# Substitutions in a minibinder against a bacterial TNase-like protein

The target is a bacterial TNase-like domain-containing protein.

Target sequence: MTRVTDGDTIQVKAGGTKTTVRLVGIDAPEVSRSKNQPGQPFGKAATKYLAALVLNKTVAIKSYGPDRYGRTLAEVVLDNRIVNIEMIQAGLSEGYRGKPASGLDMAPYRKAEEEAKAAKRGMWVLGEKYVSPRDWRRMKDQLTPDSLHTTGFERF

Starting binder sequence: LIKKLIEQYAAMIEAAKKLSKDPKNRKIFDEFFKENPKAKKVYDRYFSRGKDYEKYKEELSKEFKKTKKTKFISDEFDEFDLLLAKVGLAQ

Modelled complex:
């Protein structure tokens, strides 16, 4: 069984154990976690698209270790397809802009992003008005200095 | 943050207007609107009241000031961004 939390996070169950998987190599538009802080455009679309790909499916997990929150960084594989790359191909995630996970080949991720941009898929219709999820998170931090005392937990 | 959200929604409306001019995409729009009437209300609201990005941005700014509830406005666009994602996948 899988549960989709947002466009780059799922929960999988194997043998009665639930594991939270963060899709490695991608960064999806943010979804709302607060009544006063909206999510990004395409955040729910990315969530729904990922759910359509993996919900109630048996997937293979290729792990790249934990992140700083204890989530499993992984490629999610279904029928010889890398779901992480499919999210980028659809224009519903960008390639992760930070340091890539050790051992991850980012070349196919970068290629998929360029193809999605050229086709103006999903969020790439925004053109110069596009705001990356990373920049969106930074703007939230700047606009809520009082919340900095409780932050870190909600950062990627 | 709100300013950037308004700019992105205005850009989404403008993109939808440009995409709807292609008859192939228009069929996708029409079929989506049959199943997603909230998306059609957003489309009709802004297309009938504006001609370009700046007018859409102006109308959105008024709605945000009137409601003061960013989640309320973002919920209206949830179906609309699905429409644009679907059109993009058909390209």
């Amino acid at each position: 069984m899988t549960r989709v939390t947002d466009g780059d996070t799922i929960q999988v169950k194997a043998g009665g154990t639930k594991t939270t998987v963060r899709l490695v190599g991608i960064d999806a538009p943010e979804v709302s976690r607060s009544k006063n802080q909206p999510g990004q455009p395409f955040g729910k679309a990315a969530t729904k698209y990922l759910a359509a790909l993996v919900l109630n499916k048996t997937v293979a997990i290729k792990s790249y270790g934990p992140d700083r929150y204890g989530r499993t960084l992984a490629e999610v594989v279904l029928d010889n397809r890398i779901v992480n790359i499919e999210m980028i191909q659809a224009g519903l995630s960008e390639g992760y802009r930070g340091k890539p996970a050790s051992g991850l080949d980012m070349a196919p991720y970068r290629k998929a992003e360029e193809e999605a941009k050229a086709a103006k898929r999903g969020m790439w219709v925004l053109g110069e008005k596009y705001v990356s999820p990373r920049d969106w998170r930074r703007m939230k931090d700047q606009l809520t200095p009082d919340s900095l005392h409780t932050t870190g937990f909600e950062r990627f | 943050l709100i300013k950037k959200l308004i700019e992105q929604y205005a850009a989404m409306i403008e993109a939808a207007k440009k995409l709807s001019k292609d008859p192939k995409n228009r069929k996708i729009f029409d079929e989506f609107f049959k199943e997603n009437p909230k998306a059609k209300k957003v489309y009709d609201r802004y297309f009938s009241r504006g001609k370009d990005y700046e007018k859409y941005k102006e109308e959105l700014s008024k709605e945000f000031k009137k409601t003061k509830k960013t989640k309320f406005i973002s919920d209206e666009f949830d179906e609309f961004d699905l429409l644009l994602a679907k059109v993009g996948l058909a390209q």

All structures and binding outcomes here are computed predictions, and none has been tested by experiment.

## 1. D81A

The predicted binding verdict for D81A in the binder was a large improvement. In helix 5, D81 had rested against the target's loop residue F42 and hydrogen-bonded to its backbone. Alanine gave up that bond but kept the contact, while binder A11 gained one with target L126. Burying a carboxylate beside an aromatic ring probably cost more than the hydrogen bond repaid. This mutant became the baseline.

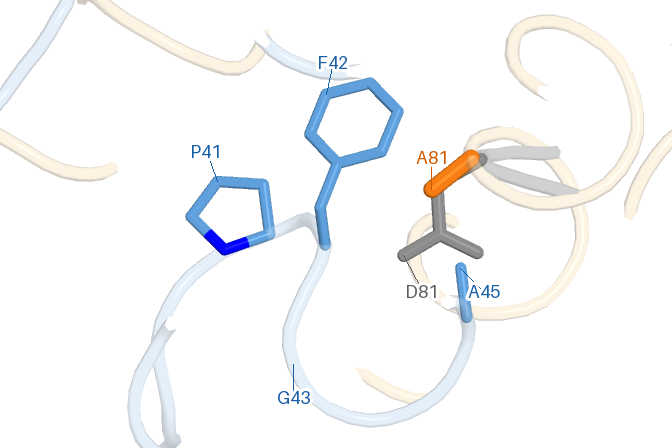
D81A beside target P41, F42, G43 and A45, with the old side chain gray, the new one orange and the target's residues blue. These views use one predicted model apiece and draw its polar contacts as dashes; the discussion ignores those that don't recur across predictions.

## 2. Q8N + D78H + L82Y

With Q8N + D78H + L82Y, the complex was predicted to be much less stable than the baseline. In helix 1, Q8 had spanned target P41, L126 and V131. The shorter asparagine retained only P41 and added a hydrogen bond to the target's K129 backbone. In helix 5, H78 still met target K44, and Y82 extended the leucine's reach to target Y49. Lost nonpolar contact at position 8 was a plausible cause, though not an isolated one.

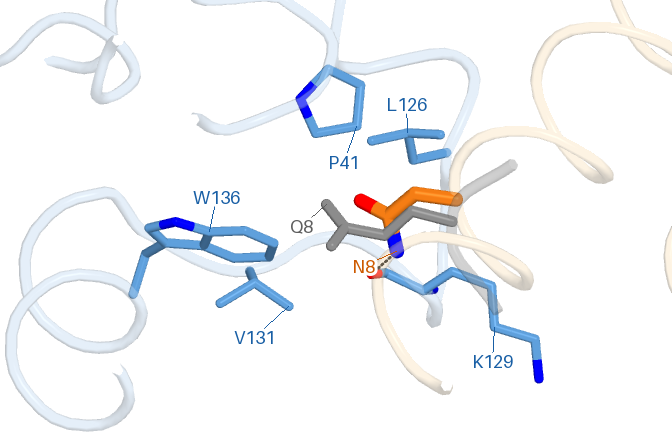
Q8N among target P41, L126, K129 and V131.

## 3. A81F

Carrying A81F, the design was probably a far weaker binder than the baseline. Phenylalanine touched target P41 as well as F42, but in helix 1, binder A11 lost target L126 and binder M12 lost P41. The ring seems to have crowded the target loop at the expense of the other helix, suggesting that position 81 needed smallness as well as nonpolar character.

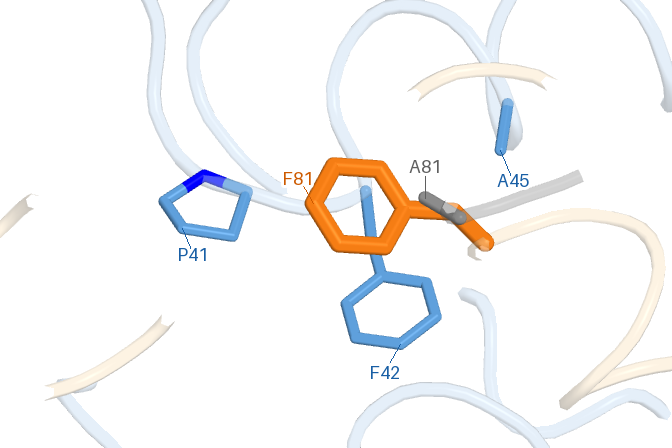
A81F next to target P41, F42 and A45.

## 4. L1V + L82F + L89K

Predicted binding worsened sharply with L1V + L82F + L89K. The binder's N-terminal leucine had lain against target W136, M139, K140 and L143, and the shorter valine no longer reached K140. F82 kept the leucine's partners, target A45 and K48. K89 held target Y49 but lost A90, placing a charge at a formerly hydrophobic contact. Any of these substitutions could have contributed.

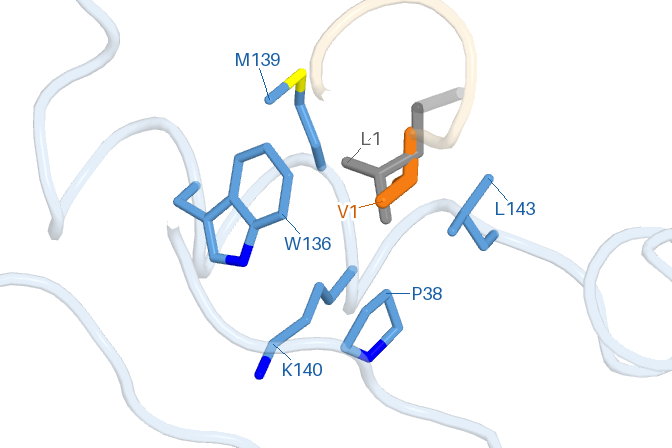
L1V near target W136, M139, K140 and L143.

## 5. K4A + Q8K + D78A

Once the binder acquired K4A + Q8K + D78A, the modelled complex was less stable. Truncating K4 in helix 1 removed its contact with target M139. K8 kept the glutamine's partners and hydrogen-bonded to the target's K129 backbone, while A78 still touched target K44. Binder A11, M12 and L84 each lost a contact, and binder K71 came close to target K44. Thinner packing and repulsion between these lysines may both have mattered.

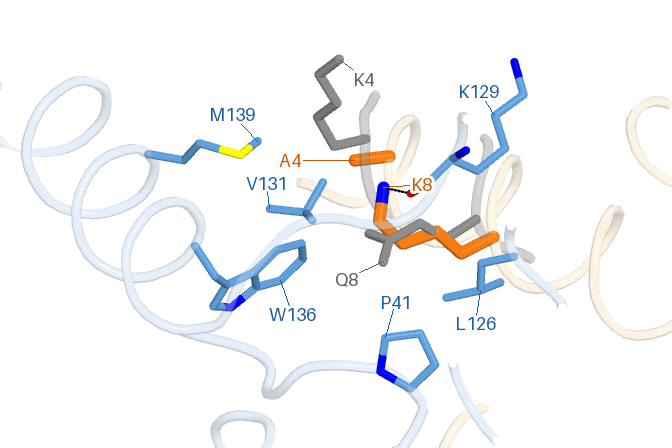
Q8K and K4A with target P41, L126, K129, V131 and M139.

## 6. L1Y

The L1Y mutant was probably a weaker binder than the baseline. Tyrosine preserved the leucine's contacts with target W136, M139, K140 and L143 and reached further, to Q37 and P38. The contacts therefore did not explain the decline, although a rigid ring may have fitted this surface less comfortably than leucine.

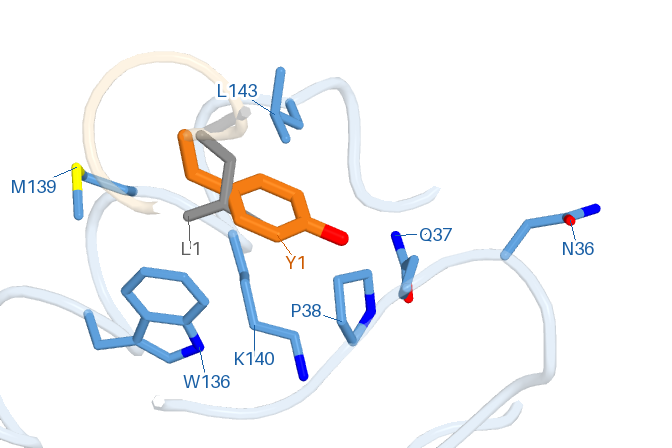
L1Y among target Q37, P38, W136, M139, K140 and L143.

## 7. Y9I

For Y9I, the computed verdict was much worse binding. Isoleucine touched target P41 just as tyrosine had, but the surroundings changed: binder M12 lost P41, and binder L82 lost target A45 and K48. A new salt bridge from binder E79 to K48 did not compensate. Aromatic rings stack well on proline, and this one in helix 1 may also have helped position the neighbouring parts of the interface.

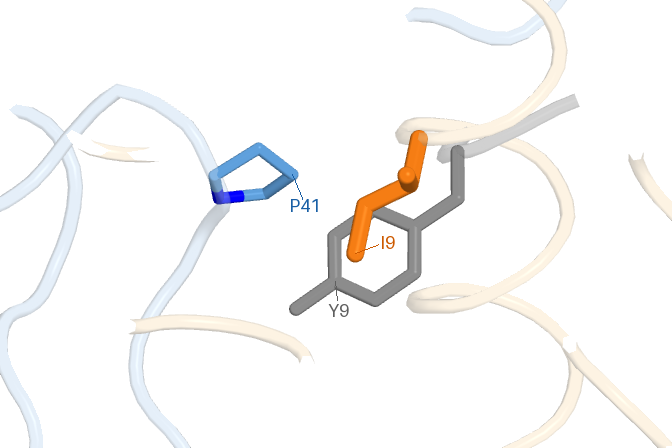
Y9I against target P41.

## 8. A11W + D78E + G88K

A11W + D78E + G88K was expected to destabilize the complex greatly. W11 kept the alanine's contacts with target L126 and K129 and hydrogen-bonded to the V125 backbone. E78 bonded to the target backbone from F42 through A45, and K88, late in helix 5, to that of A119. Meanwhile, binder Q8 lost target V131, M12 lost P41, and A15 lost V125. The bulky tryptophan may have unseated helix 1, though its effect was not tested alone.

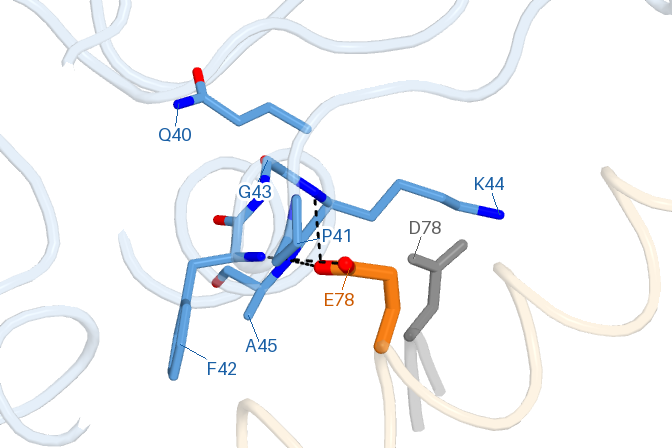
D78E beside target P41, F42, G43, K44 and A45.

## 9. L1Y + E7F + L84Q

Bearing L1Y + E7F + L84Q, the design was predicted to bind far more weakly than the baseline. It could not be placed reliably on the target, so its contacts could not be interpreted. In the baseline, binder E7 only grazed target K129, whereas L84 in helix 5 leaned on target F42. L1Y had been unfavourable alone, and a polar glutamine beside F42 may have compounded the damage.

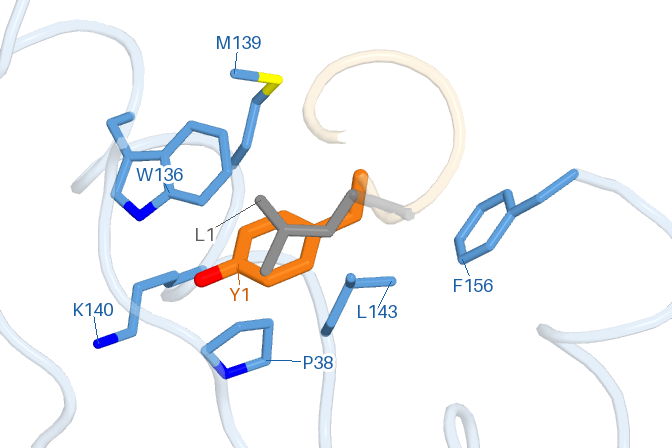
L1Y with target P38, W136, M139, K140 and L143.

## 10. L5R + K71A + A81I

The prediction for L5R + K71A + A81I was a steep decline in binding. L5 in helix 1 had nestled among target P38, P41 and W136. Arginine kept W136 and hydrogen-bonded to the G39 backbone but left both prolines. A71 lost the lysine's marginal contact with target K35, and I81 reached target A45. The binder shifted, and its L84 parted from target F42. Charge at position 5 and bulk at 81 were both plausible causes.

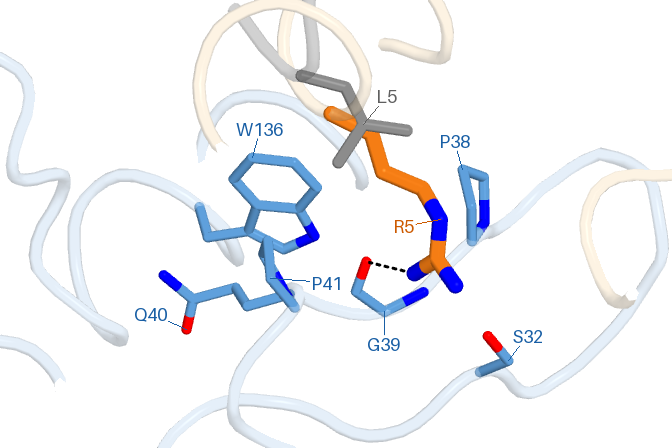
L5R near target P38, G39, P41 and W136.

## 11. S74Q

With S74Q in the binder, the complex was predicted to be about as stable as before. Serine and glutamine alike only brushed target P38 from helix 5, and the sole gain was a contact between binder L1 and that proline. Position 74 appeared peripheral enough to tolerate a longer polar side chain. The baseline kept its serine.

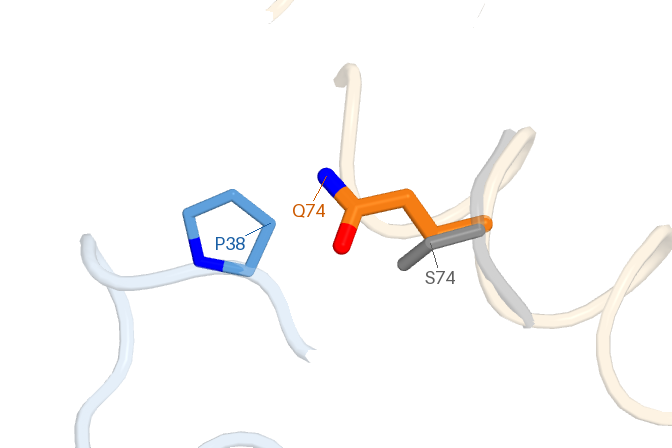
S74Q near target P38.

## 12. Y9N + A11I + A81S

The design carrying Y9N + A11I + A81S was probably a much weaker binder than the baseline. N9 lost the tyrosine's contact with target P41, and I11 held target L126 but not K129. S81 still met target F42, now with a polar side chain. Binder L1 and Q8 also lost target K140 and V131, respectively. The result agreed with Y9I in suggesting a need for the ring, but the other substitutions could share the blame.

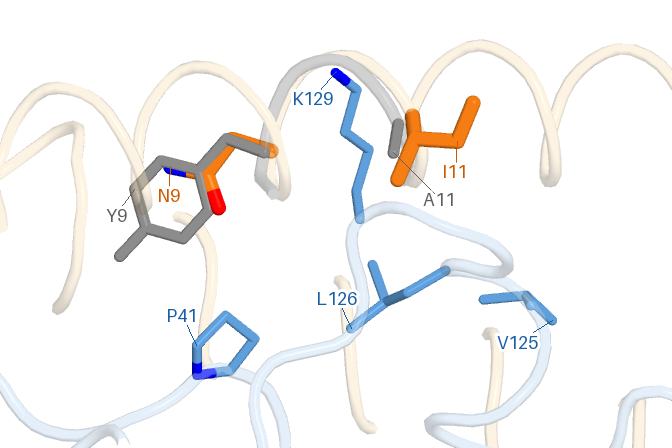
A11I and Y9N with target P41, V125, L126 and K129.

## 13. G88E

Binding was predicted to worsen with G88E. The binder's glycine had scarcely met target R121, whereas glutamate lay against both R121 and V125. Despite the opposite charges, no salt bridge appeared. The carboxylate may have lost some of its hydration without finding a partner, or the end of helix 5 may have depended on glycine's backbone freedom.

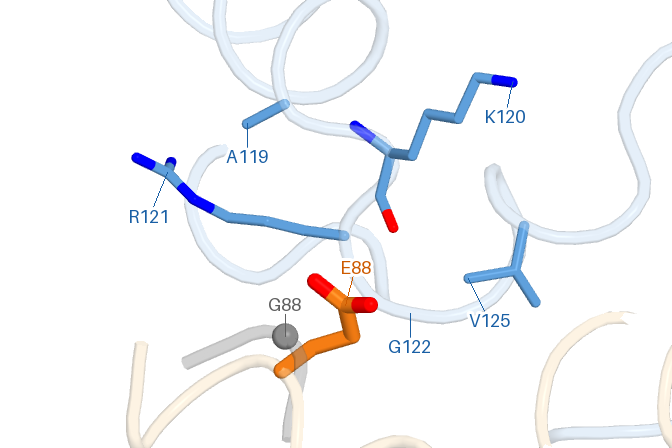
G88E beside target R121 and V125.

## 14. K3E + E31D + L82E

Given K3E + E31D + L82E, the modelled complex became more stable. Binder positions 3, in helix 1, and 31, in helix 2, had no lasting target contact before or after. E82 retained the leucine's contacts with target A45 and K48 and added a salt bridge to K48, while binder A85 gained target L92. The salt bridge was the most direct explanation, though no mutant isolated it. All three substitutions joined D81A in the new baseline.

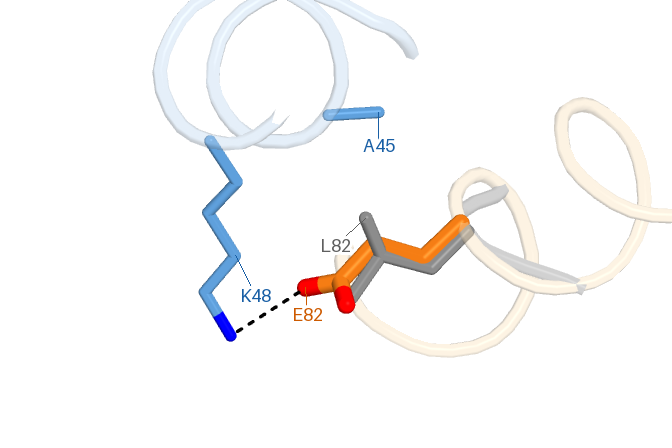
L82E against target A45 and K48.

## 15. K4R + L5I + F77Y

With K4R + L5I + F77Y, the design was probably a far weaker binder than the new baseline. R4 touched target M139 as lysine had, but I5 lost P41, and Y77 in helix 5 lost the phenylalanine's faint contact with that target proline. Binder Q8 and M12 both lost target L126, and M12 also left P41. Isoleucine branches closer to the backbone than leucine and may have disturbed the seating of helix 1.

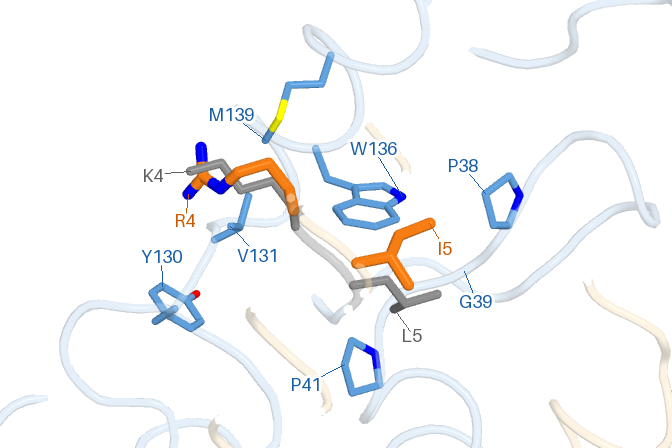
L5I and K4R with target P38, P41, W136 and M139.

## 16. Q8R

The computed verdict on Q8R was poorer binding. Arginine kept target P41 and V131 and hydrogen-bonded to the K129 backbone, but it lost L126, as did binder A11 and M12. Asparagine and lysine had formed the same backbone bond in earlier mutants that also fared poorly. Glutamine seemed to have the size and neutrality that let helix 1 settle against target L126.

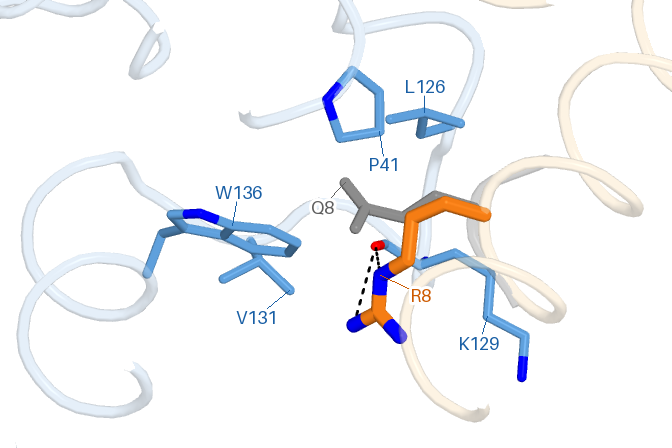
Q8R among target P41, L126, K129 and V131.

## 17. A15M + S74L + A81Q

Adding A15M + S74L + A81Q was predicted to leave the complex much less stable. M15 in helix 1 reached beyond target V125 to K120, and L74 made fuller contact with target P38. Q81 touched target P41 and restored the hydrogen bond to the F42 backbone. However, binder M12 lost P41 and binder A85 lost target L92. Crowding at position 81, as suspected for A81F, was one possible cause among three enlarged side chains.

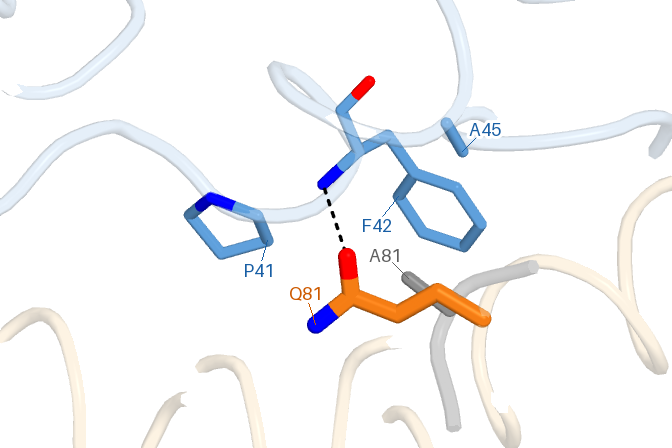
A81Q beside target P41, F42 and A45.

## What the predictions favor

The best design was mutant 14, carrying K3E + E31D + D81A + L82E. Its interface was modelled with confidence, and its predicted binding was far better than that of the starting design.

Final binder sequence: LIEKLIEQYAAMIEAAKKLSKDPKNRKIFDDFFKENPKAKKVYDRYFSRGKDYEKYKEELSKEFKKTKKTKFISDEFDEFAELLAKVGLAQ

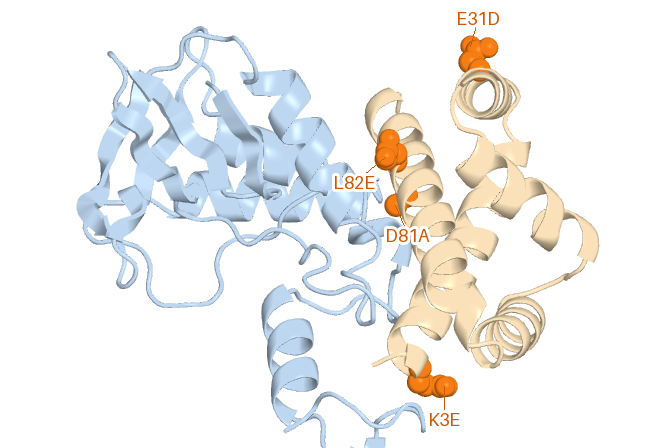
The whole final complex, with the target pale blue, the binder pale orange and the side chains that differ from the start as orange spheres.

The predictions favored a close, largely nonpolar fit of binder helices 1 and 5 around the target's P41–F42 loop. At the N-terminus and along helix 1, the preferred side chains were leucine at 1 and 5 against target W136, neutral glutamine at 8 between P41, L126 and V131, and tyrosine at 9 on P41. Binder M12 spanned target P41, F42 and L126, flanked by small alanines at 11 and 15.

In helix 5, the clearest preference was for a small, nonpolar alanine at 81 against target F42. Glutamate at 82, paired with target K48, was probably helpful. Leucines at 84 and 89 covered target F42 and Y49, while glycine was preferred to glutamate at 88.

The predictions argued against charge or bulk at 81, positive charge at 8, and removal of the ring at 9. Extra contacts and backbone hydrogen bonds were unreliable guides, especially when they came at the cost of the existing fit against target P41 and L126.